Client: The target is a DUF6894 domain-containing protein from Sphingomonas: MPRWYFHLYQAGDLLLDPEGVEIADLAEVRTRAVAWARDIIAADARNGALYLDTRLCVADDRGATVLDIAFADAIAVVPGRDTVA

The starting binder is a nanobody: QVQLVESGGGLVQAGGSLRLSCAASRRIGSAYIMAWFRQAPGKEREFVAKINFLDDSTTYGDSVKGRFTISRDKGKNTVYLQMDSLKPEDTAVYYCAARVAFGGSSSDSSFNYWGQGTQVTVSS

Predicted structure:
Amino acid sequence: MPRWYFHLYQAGDLLLDPEGVEIADLAEVRTRAVAWARDIIAADARNGALYLDTRLCVADDRGATVLDIAFADAIAVVPGRDTVA
Amino acid sequence: QVQLVESGGGLVQAGGSLRLSCAASRRIGSAYIMAWFRQAPGKEREFVAKINFLDDSTTYGDSVKGRFTISRDKGKNTVYLQMDSLKPEDTAVYYCAARVAFGGSSSDSSFNYWGQGTQVTVSS
């Protein structure tokens, strides 16, 4: 089964995934990458911050990037309506 | 890059307590696992404890379980190791380390950010 590495770039940090995960195909890789990005965003929000400049770069076992997901693209930010009196 | 700085090491009598701190150079998000490792002279580096910032779950090495507690300040850049019931066998240099919060390895080879270490000495 192919192995994929979920590297993360945040605020000048490169967080290398040294272990990787065996996943059958790229469609499932995309689904899990988006889910993981959303999990991080949710945890950050609970702690009072959003780091939407963050990028998740998934590499194959040869080091080639196959997905590049900005956190800003993993969610939709829906502005509230103005409540001006 | 994030930089990690340990503090709080020192000399303490057996049975005593000590609290180590690890400060990151900036606020870090939930994508991190932070851990403590230790190395006694002539021994291999040993996993002590880790905390996953995604869900605050913690894991402890068998030799410290029940005596040490890892914690963090939410919204701050600091991780703590509370060390109680200290034994001479706990004498070591203690290192703070960080890795991505994906996967669950406690192996030191899975951590790519390291502090310089702080000495803890437990006297008889």
């Amino acid at each position: 089964m192919p192995r994929w590495y979920f590297h993360l770039y945040q605020a000048g940090d490169l967080l290398l995934d040294p272990e990787g995960v065996e996943i059958a195909d790229l469609a499932e890789v995309r689904t899990r990458a988006v889910a993981w990005a959303r999990d991080i965003i949710a945890a950050d929000a609970r702690n009072g911050a959003l780091y939407l400049d963050t990028r998740l770069c998934v590499a194959d076992d040869r080091g080639a990037t196959v997905l590049d997901i900005a956190f800003a693209d993993a969610i939709a930010v829906v502005p509230g309506r103005d409540t001006v009196a | 890059q994030v930089q990690l700085v340990e503090s709080g090491g020192g000399l303490v009598q057996a049975g005593g307590s000590l609290r180590l701190s690890c400060a990151a150079s900036r606020r870090i998000g939930s994508a991190y696992i932070m851990a403590w490792f230790r190395q006694a002279p002539g021994k291999e580096r040993e996993f002590v404890a880790k905390i996953n910032f995604l869900d605050d779950s913690t894991t402890y090495g068998d030799s410290v379980k029940g005596r040490f507690t890892i914690s963090r300040d939410k919204g701050k850049n600091t991780v703590y190791l509370q060390m109680d019931s200290l034994k001479p066998e706990d004498t070591a240099v203690y290192y703070c380390a960080a890795r991505v919060a994906f996967g669950g390895s406690s192996s030191d080879s899975s951590f790519n950010y390291w502090g310089q270490g702080t000495q803890v000495t437990v006297s008889s």

Where do they meet?

Consultant: Every structure and outcome here is a model's prediction, not a measurement. Numbering runs sequentially along each chain, without an antibody scheme. The target offers strands bearing Phe6, Leu8, Gln10 and Asp13 to Leu15, a loop from Leu16 to Glu19, and a helix bearing Trp36, Ile40 and Asp44. The binder's CDR1 reaches Asp13 and the helix, Leu54 in CDR2 touches the helix, and CDR3 covers the strands, loop and Trp36. Each mutant is compared with the best design so far, the parent sequence.

Client: How do V100N, G104T and N112D together affect binding?

Consultant: Positively, the model predicts. In CDR3, Val100 only packs against the target, whereas Asn100's amide hydrogen-bonds to the backbone of target Phe6 and Leu15. Thr104 adds a backbone hydrogen bond to target Glu19, and Asp112 bonds to the target backbone at Leu16 instead of Leu14. Satisfying exposed backbone groups plausibly helps. All three enter the parent sequence.

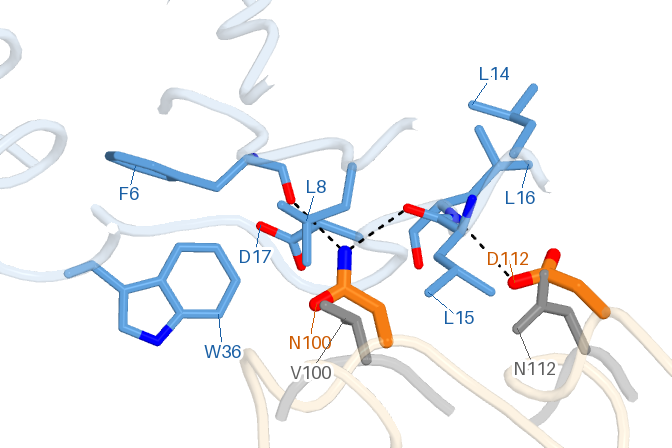
V100N and N112D near target Phe6 and Leu14 to Leu16, with old side chains gray, new ones orange and target residues blue. Here and below, any dashes link polar atoms that lie close in one sampled model; a bond that most other predictions lack is treated as absent in the text.

Client: Are I28T, N100V and T104G harmful or helpful?

Consultant: Very harmful, by prediction, with no reliable pose. Ile28 in CDR1 only grazes target Tyr51, so I suspect the two reversions, which remove Asn100's hydrogen-bonding amide and the threonine beside target Glu19.

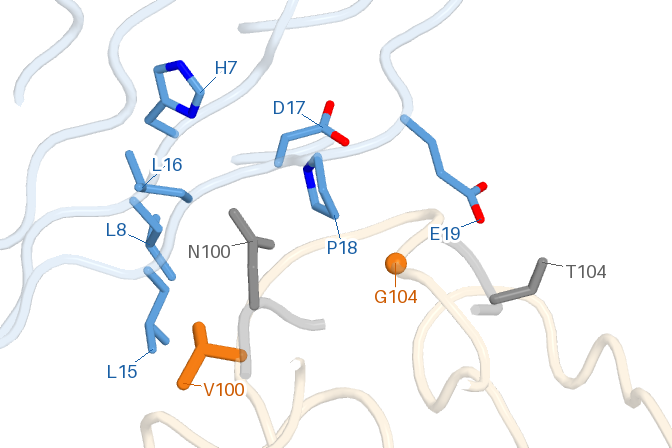
N100V and T104G near target Leu15 to Glu19.

Client: Is the N100V, A101F, S110N mutant a gain or a loss?

Consultant: A large predicted loss, and the model cannot place it confidently. Ala101 and Ser110 only brush target Trp36 and Pro18. Asn100's amide is gone again, though the bulk of Phe101 could also matter.

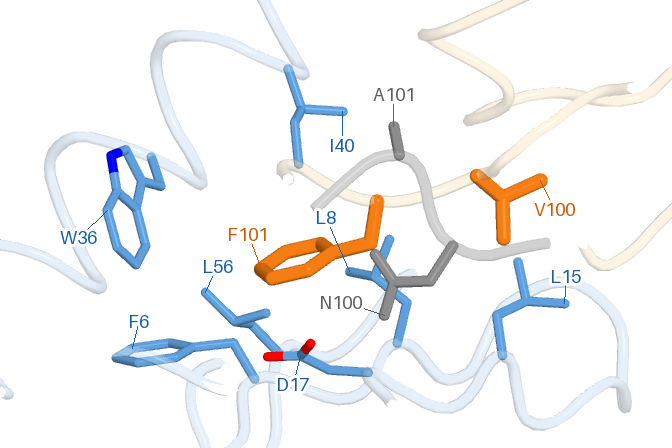
N100V and A101F near target Phe6, Leu15 and Trp36.

Client: Would G29V, Y32E and S105L make a stronger or weaker candidate?

Consultant: Much weaker, computationally, with no trustworthy pose. The parent's Tyr32 hydrogen-bonds to target Asp13 and rests on Leu15; glutamate would put like charges together. Valine adds bulk near target Gln10, and leucine puts a greasy group beside Glu19. Any could contribute.

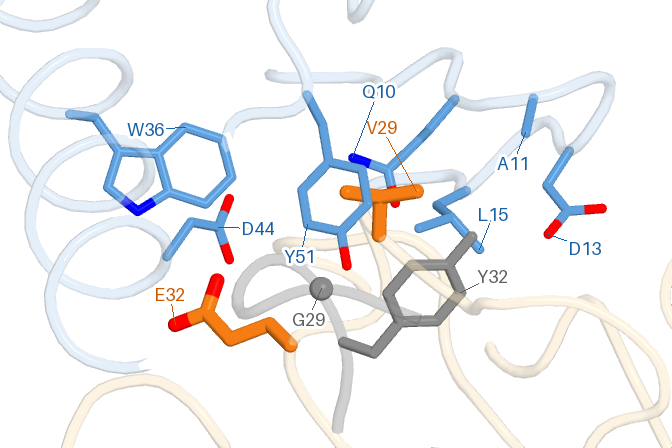
Y32E and G29V overlaid on the parent's pose, near target Gln10, Asp13 and Leu15.

Client: Do R27Q, G29K and Y113N disrupt association?

Consultant: Yes, severely, in the model. Lys29 gains packing on target Gln10 and Tyr51, but Gln27 drops arginine's hydrogen bond to the target's Asn47 backbone. Asn113 loses tyrosine's packing on target Asp13 and Leu15 and its bond to the Leu14 backbone. Both shorter side chains seem unable to reach.

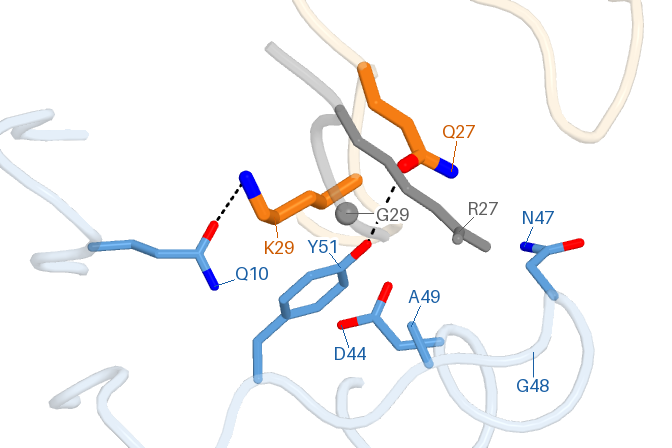
G29K and R27Q near target Gln10, Asn47 and Tyr51.

Client: Should the G29R, D112R, Y113F mutant keep, gain or lose binding?

Consultant: It is expected to lose binding. Arg29 gains a salt bridge to target Asp53 and a hydrogen bond to Thr54. However, Arg112 merely packs on target Leu16, without aspartate's backbone bond, and Phe113, lacking the hydroxyl, only skims Leu14. The CDR3 losses seem to outweigh the gains.

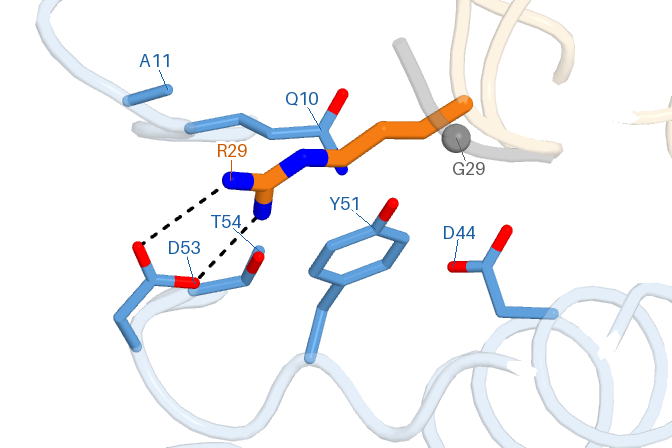
G29R near target Tyr51, Asp53 and Thr54.

Client: What is the impact of F102Y, S105R and Y113H?

Consultant: Strongly negative, the model suggests, and no dependable pose emerges. The parent's Phe102 lies against target Phe6, Val21 and Trp36, a hydrophobic patch that may not welcome a hydroxyl. Arg105 and His113 also alter contacts with target Glu19 and Leu14, so the cause is unresolved.

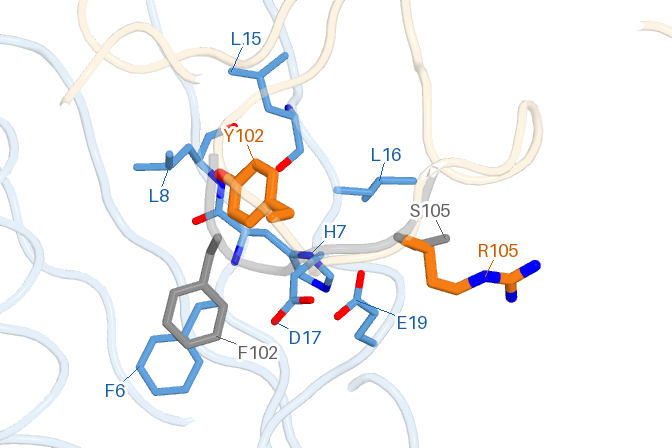
F102Y and S105R overlaid on the parent's pose, near target Phe6, Asp17 and Glu19.

Client: Do G29A, A101N and Y113G hurt or help?

Consultant: They are predicted to hurt. Ala29, like glycine, hardly engages, and Asn101 gains a hydrogen bond to target Trp36. Gly113 gives up tyrosine's hold on target Asp13 to Leu15, probably the greater effect, while binder Arg27 and Tyr32 also lose hydrogen bonds.

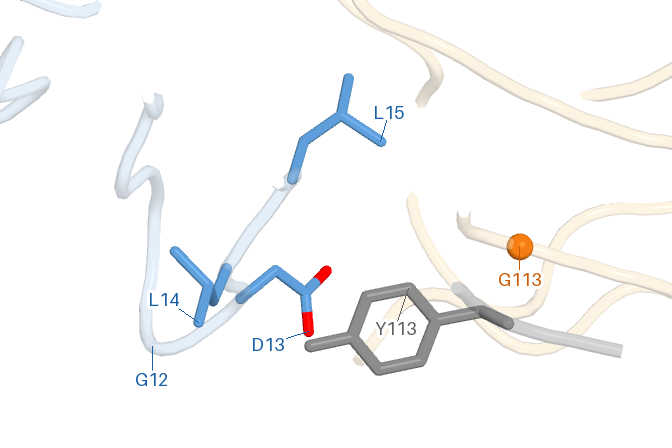
Y113G near target Asp13, Leu14 and Leu15.

Client: Gain or loss for Y32F, F102M and G103A?

Consultant: A loss, as modelled. Phe32 still rests on target Leu15 but has no hydroxyl for Asp13. Met102 keeps target Phe6 and Trp36 but loses Asp17 and Val21, perhaps covering the patch less well than a ring. Ala103's new packing on target Pro18 and Glu19 apparently cannot compensate.

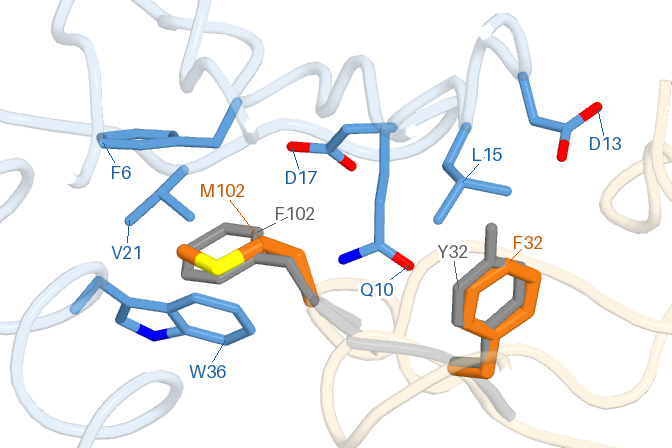
F102M and Y32F near target Phe6, Asp13, Leu15 and Trp36.

Client: Is the G29S, S30A, A101I mutant stronger or weaker?

Consultant: Stronger, the prediction says. Where glycine hardly engages, Ser29 hydrogen-bonds to target Gln10 and packs on Tyr51. Ala30 gives up some of serine's bonding to target Asp44 but keeps its own backbone bond and packs on Ile40. Ile101 makes only slight contact. Small side chains seem to suit this stretch of CDR1, though none can be credited alone. This becomes the parent sequence.

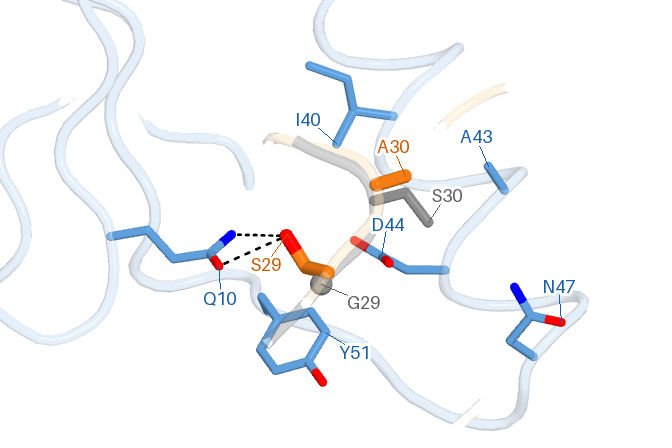
S30A and G29S near target Gln10, Ile40, Asp44 and Tyr51.

Client: Is association disrupted by S29Y, F102P and S110N?

Consultant: Yes, badly, by prediction; the pose becomes uncertain. Proline removes the aromatic ring lying on target Phe6, Leu8, Trp36 and Leu56 and may bend CDR3. Tyrosine may also crowd the spot where Ser29 bonds to target Gln10.

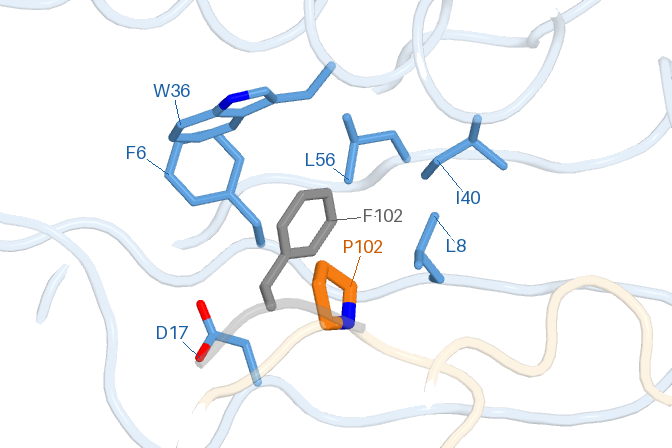
F102P overlaid on the parent's pose, near target Phe6, Leu8, Trp36 and Leu56.

Client: With G103T, T104E and S105G, is binding kept, gained or lost?

Consultant: A large loss is expected. Thr103 gains packing on target Pro18 and Glu19, and binder positions 104 and 105 keep their backbone bonds to Glu19. But Glu104 brings negative charge to an acidic loop, a plausible cost. Binder Arg99 also loses its salt bridge there, and Asn100 some packing.

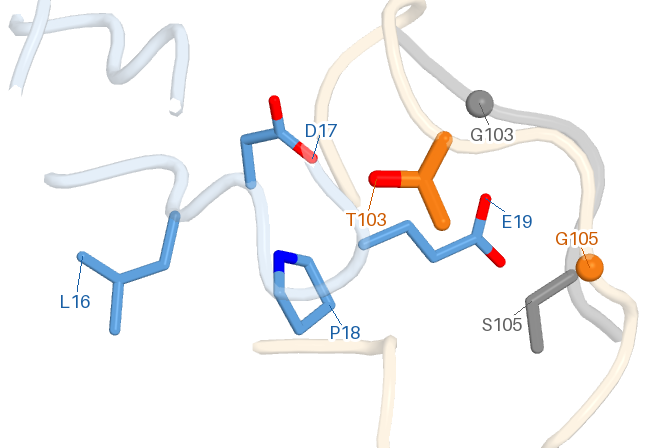
G103T and S105G near target Pro18 and Glu19.

Client: How would you describe the effect of R99K, G103V and S106N?

Consultant: Positive, according to the model, even though Lys99 lacks arginine's salt bridge to target Glu19. Val103 packs along target Asp17, Pro18 and Glu19, which glycine scarcely reaches, and binder Thr104 adds another hydrogen bond to Glu19. Asn106, like serine, makes no lasting contact. The closer fit to the loop may explain it. All three join the parent sequence.

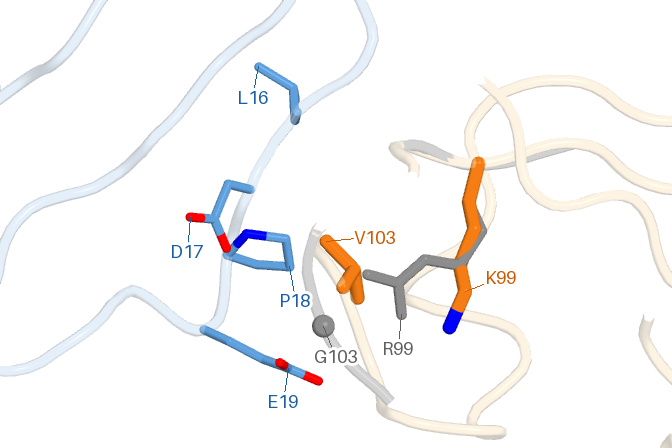
G103V and R99K near target Asp17, Pro18 and Glu19.

Client: Harmful or helpful: S29N, N100V and T104G?

Consultant: Very harmful, in the prediction. Asn29 packs on target Gln10 without serine's hydrogen bond, Val100 cannot bond to the backbone of target Phe6 and Leu15, and Gly104 keeps only its backbone bond to Glu19. Packing seems a poor substitute for these polar links.

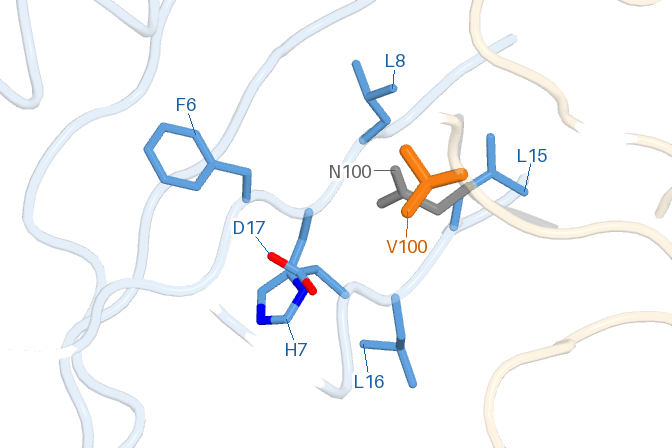
N100V near target Phe6, Leu15 and Asp17.

Client: Do S29T, A30L and L54I amount to a gain or a loss?

Consultant: A large computed loss, which the contacts don't fully explain. Thr29 keeps the bond to target Gln10. Along the target helix, Leu30 trades Ile40 for Ala43, Asp44 and Asn47, and the binder's Ile54 trades Asp39 for Ala43. Binder Arg27 loses its bond to target Asn47, so leucine's bulk may be displacing CDR1.

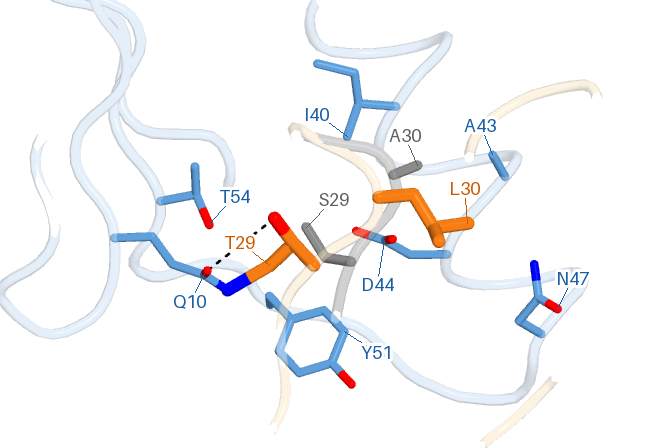
A30L and S29T near target Gln10, Ile40, Asp44 and Asn47.

Client: Stronger or weaker with A30L, Y32H and Y113P?

Consultant: Predicted far weaker, without a convincing pose. Both binder tyrosines that pack on target Asp13 and Leu15 are replaced, and leucine again adds bulk beside the helix. The individual costs cannot be separated.

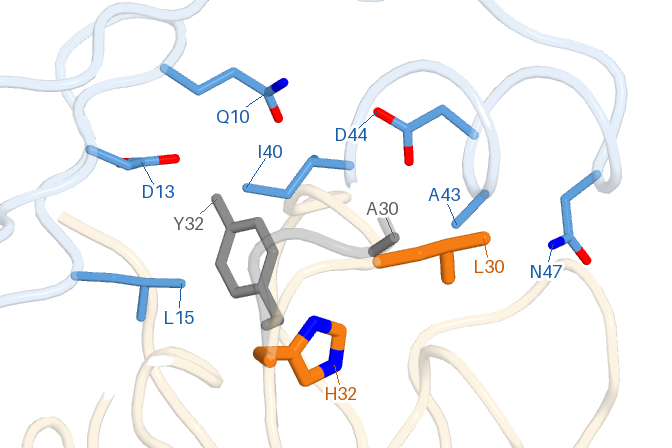
A30L and Y32H near target Asp13, Leu15 and Asp44.

Client: Do R26S, N100I and D112V disrupt association?

Consultant: Yes, severely, as computed. Ser26 has a hydrogen bond to target Asp13 in place of arginine's salt bridge. Ile100 and Val112 pack on target Leu15 and Leu16 respectively, but their hydrocarbon side chains cannot make the parent's bonds to the backbone, which probably matters.

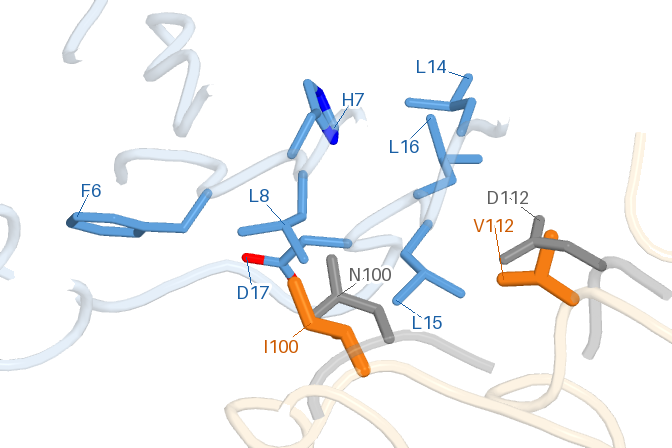
N100I and D112V near target Phe6, Leu15 and Leu16.

Client: Would R26N, N100D and Y113D keep, gain or lose binding?

Consultant: They are expected to lose heavily, with no credible pose. Arg26's salt bridge to target Asp13 is removed, Asp100 lacks asparagine's hydrogen-bond donor, and Asp113 replaces the ring beside Asp13. Repulsion from this acidic surface is a reasonable inference.

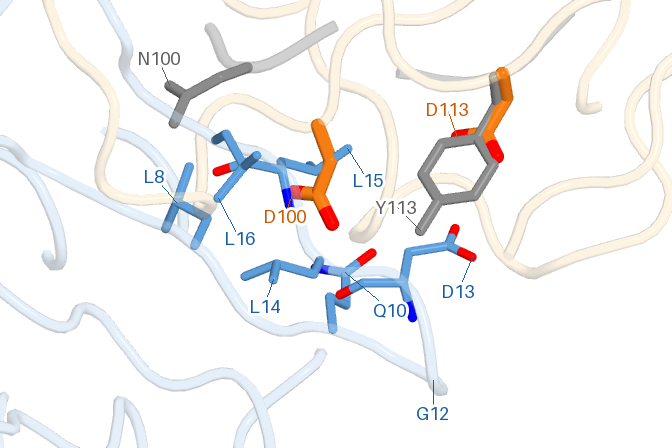
N100D and Y113D overlaid on the parent's pose, near target Asp13 to Leu16.

Client: What impact do R27M, Y32D and T104N have?

Consultant: A strongly negative one, the model indicates, and placement is unreliable. Methionine cannot reproduce Arg27's bonds to the backbone of target Asn47 and Gly48. Asp32 would put an acid beside target Asp13, and Asn104 may disturb threonine's bonding to Glu19.

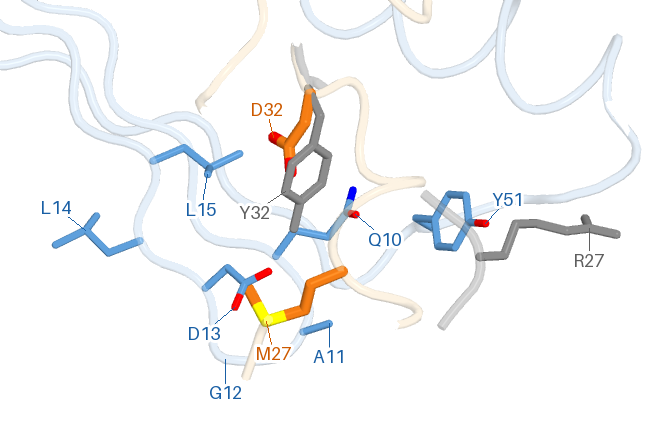
R27M and Y32D overlaid on the parent's pose, near target Asp13, Leu15 and Tyr51.

Client: Which design is best overall?

Consultant: The one carrying G29S, S30A, R99K, V100N, A101I, G103V, G104T, S106N and N112D. It is predicted to be far better than the start, with a confidently modelled interface.

Its sequence is: QVQLVESGGGLVQAGGSLRLSCAASRRISAAYIMAWFRQAPGKEREFVAKINFLDDSTTYGDSVKGRFTISRDKGKNTVYLQMDSLKPEDTAVYYCAAKNIFVTSNSDSSFDYWGQGTQVTVSS

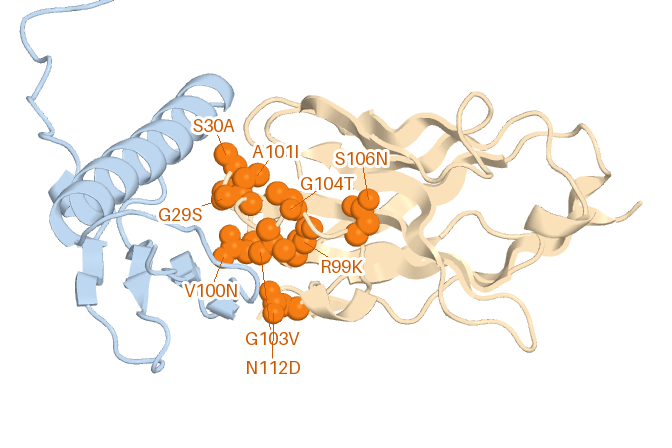
The final complex, with the target pale blue, the binder pale orange and side chains that differ from the start as orange spheres.

Client: What does this target want from a binder?

Consultant: The predictions favor polar side chains that hydrogen-bond to its backbone: binder Asn100 to target Phe6 and Leu15, Asp112 to Leu16, Tyr113 to Leu14, and Arg27 to Asn47 and Gly48. They favor Arg26 and Tyr32 facing target Asp13, and Phe102 on the hydrophobic patch around target Phe6, Leu8, Trp36 and Ile40. Binder Val103 and Thr104 suit the loop at Pro18 and Glu19, while small Ser29 and Ala30 suit Gln10 and the helix.

They disfavor hydrophobic replacements at binder position 100, bulk at 29 or 30, losing either tyrosine or Phe102, and acids at 32, 100, 104 or 113. Because the mutations come in groups, these preferences are inferences, and real binding remains unknown.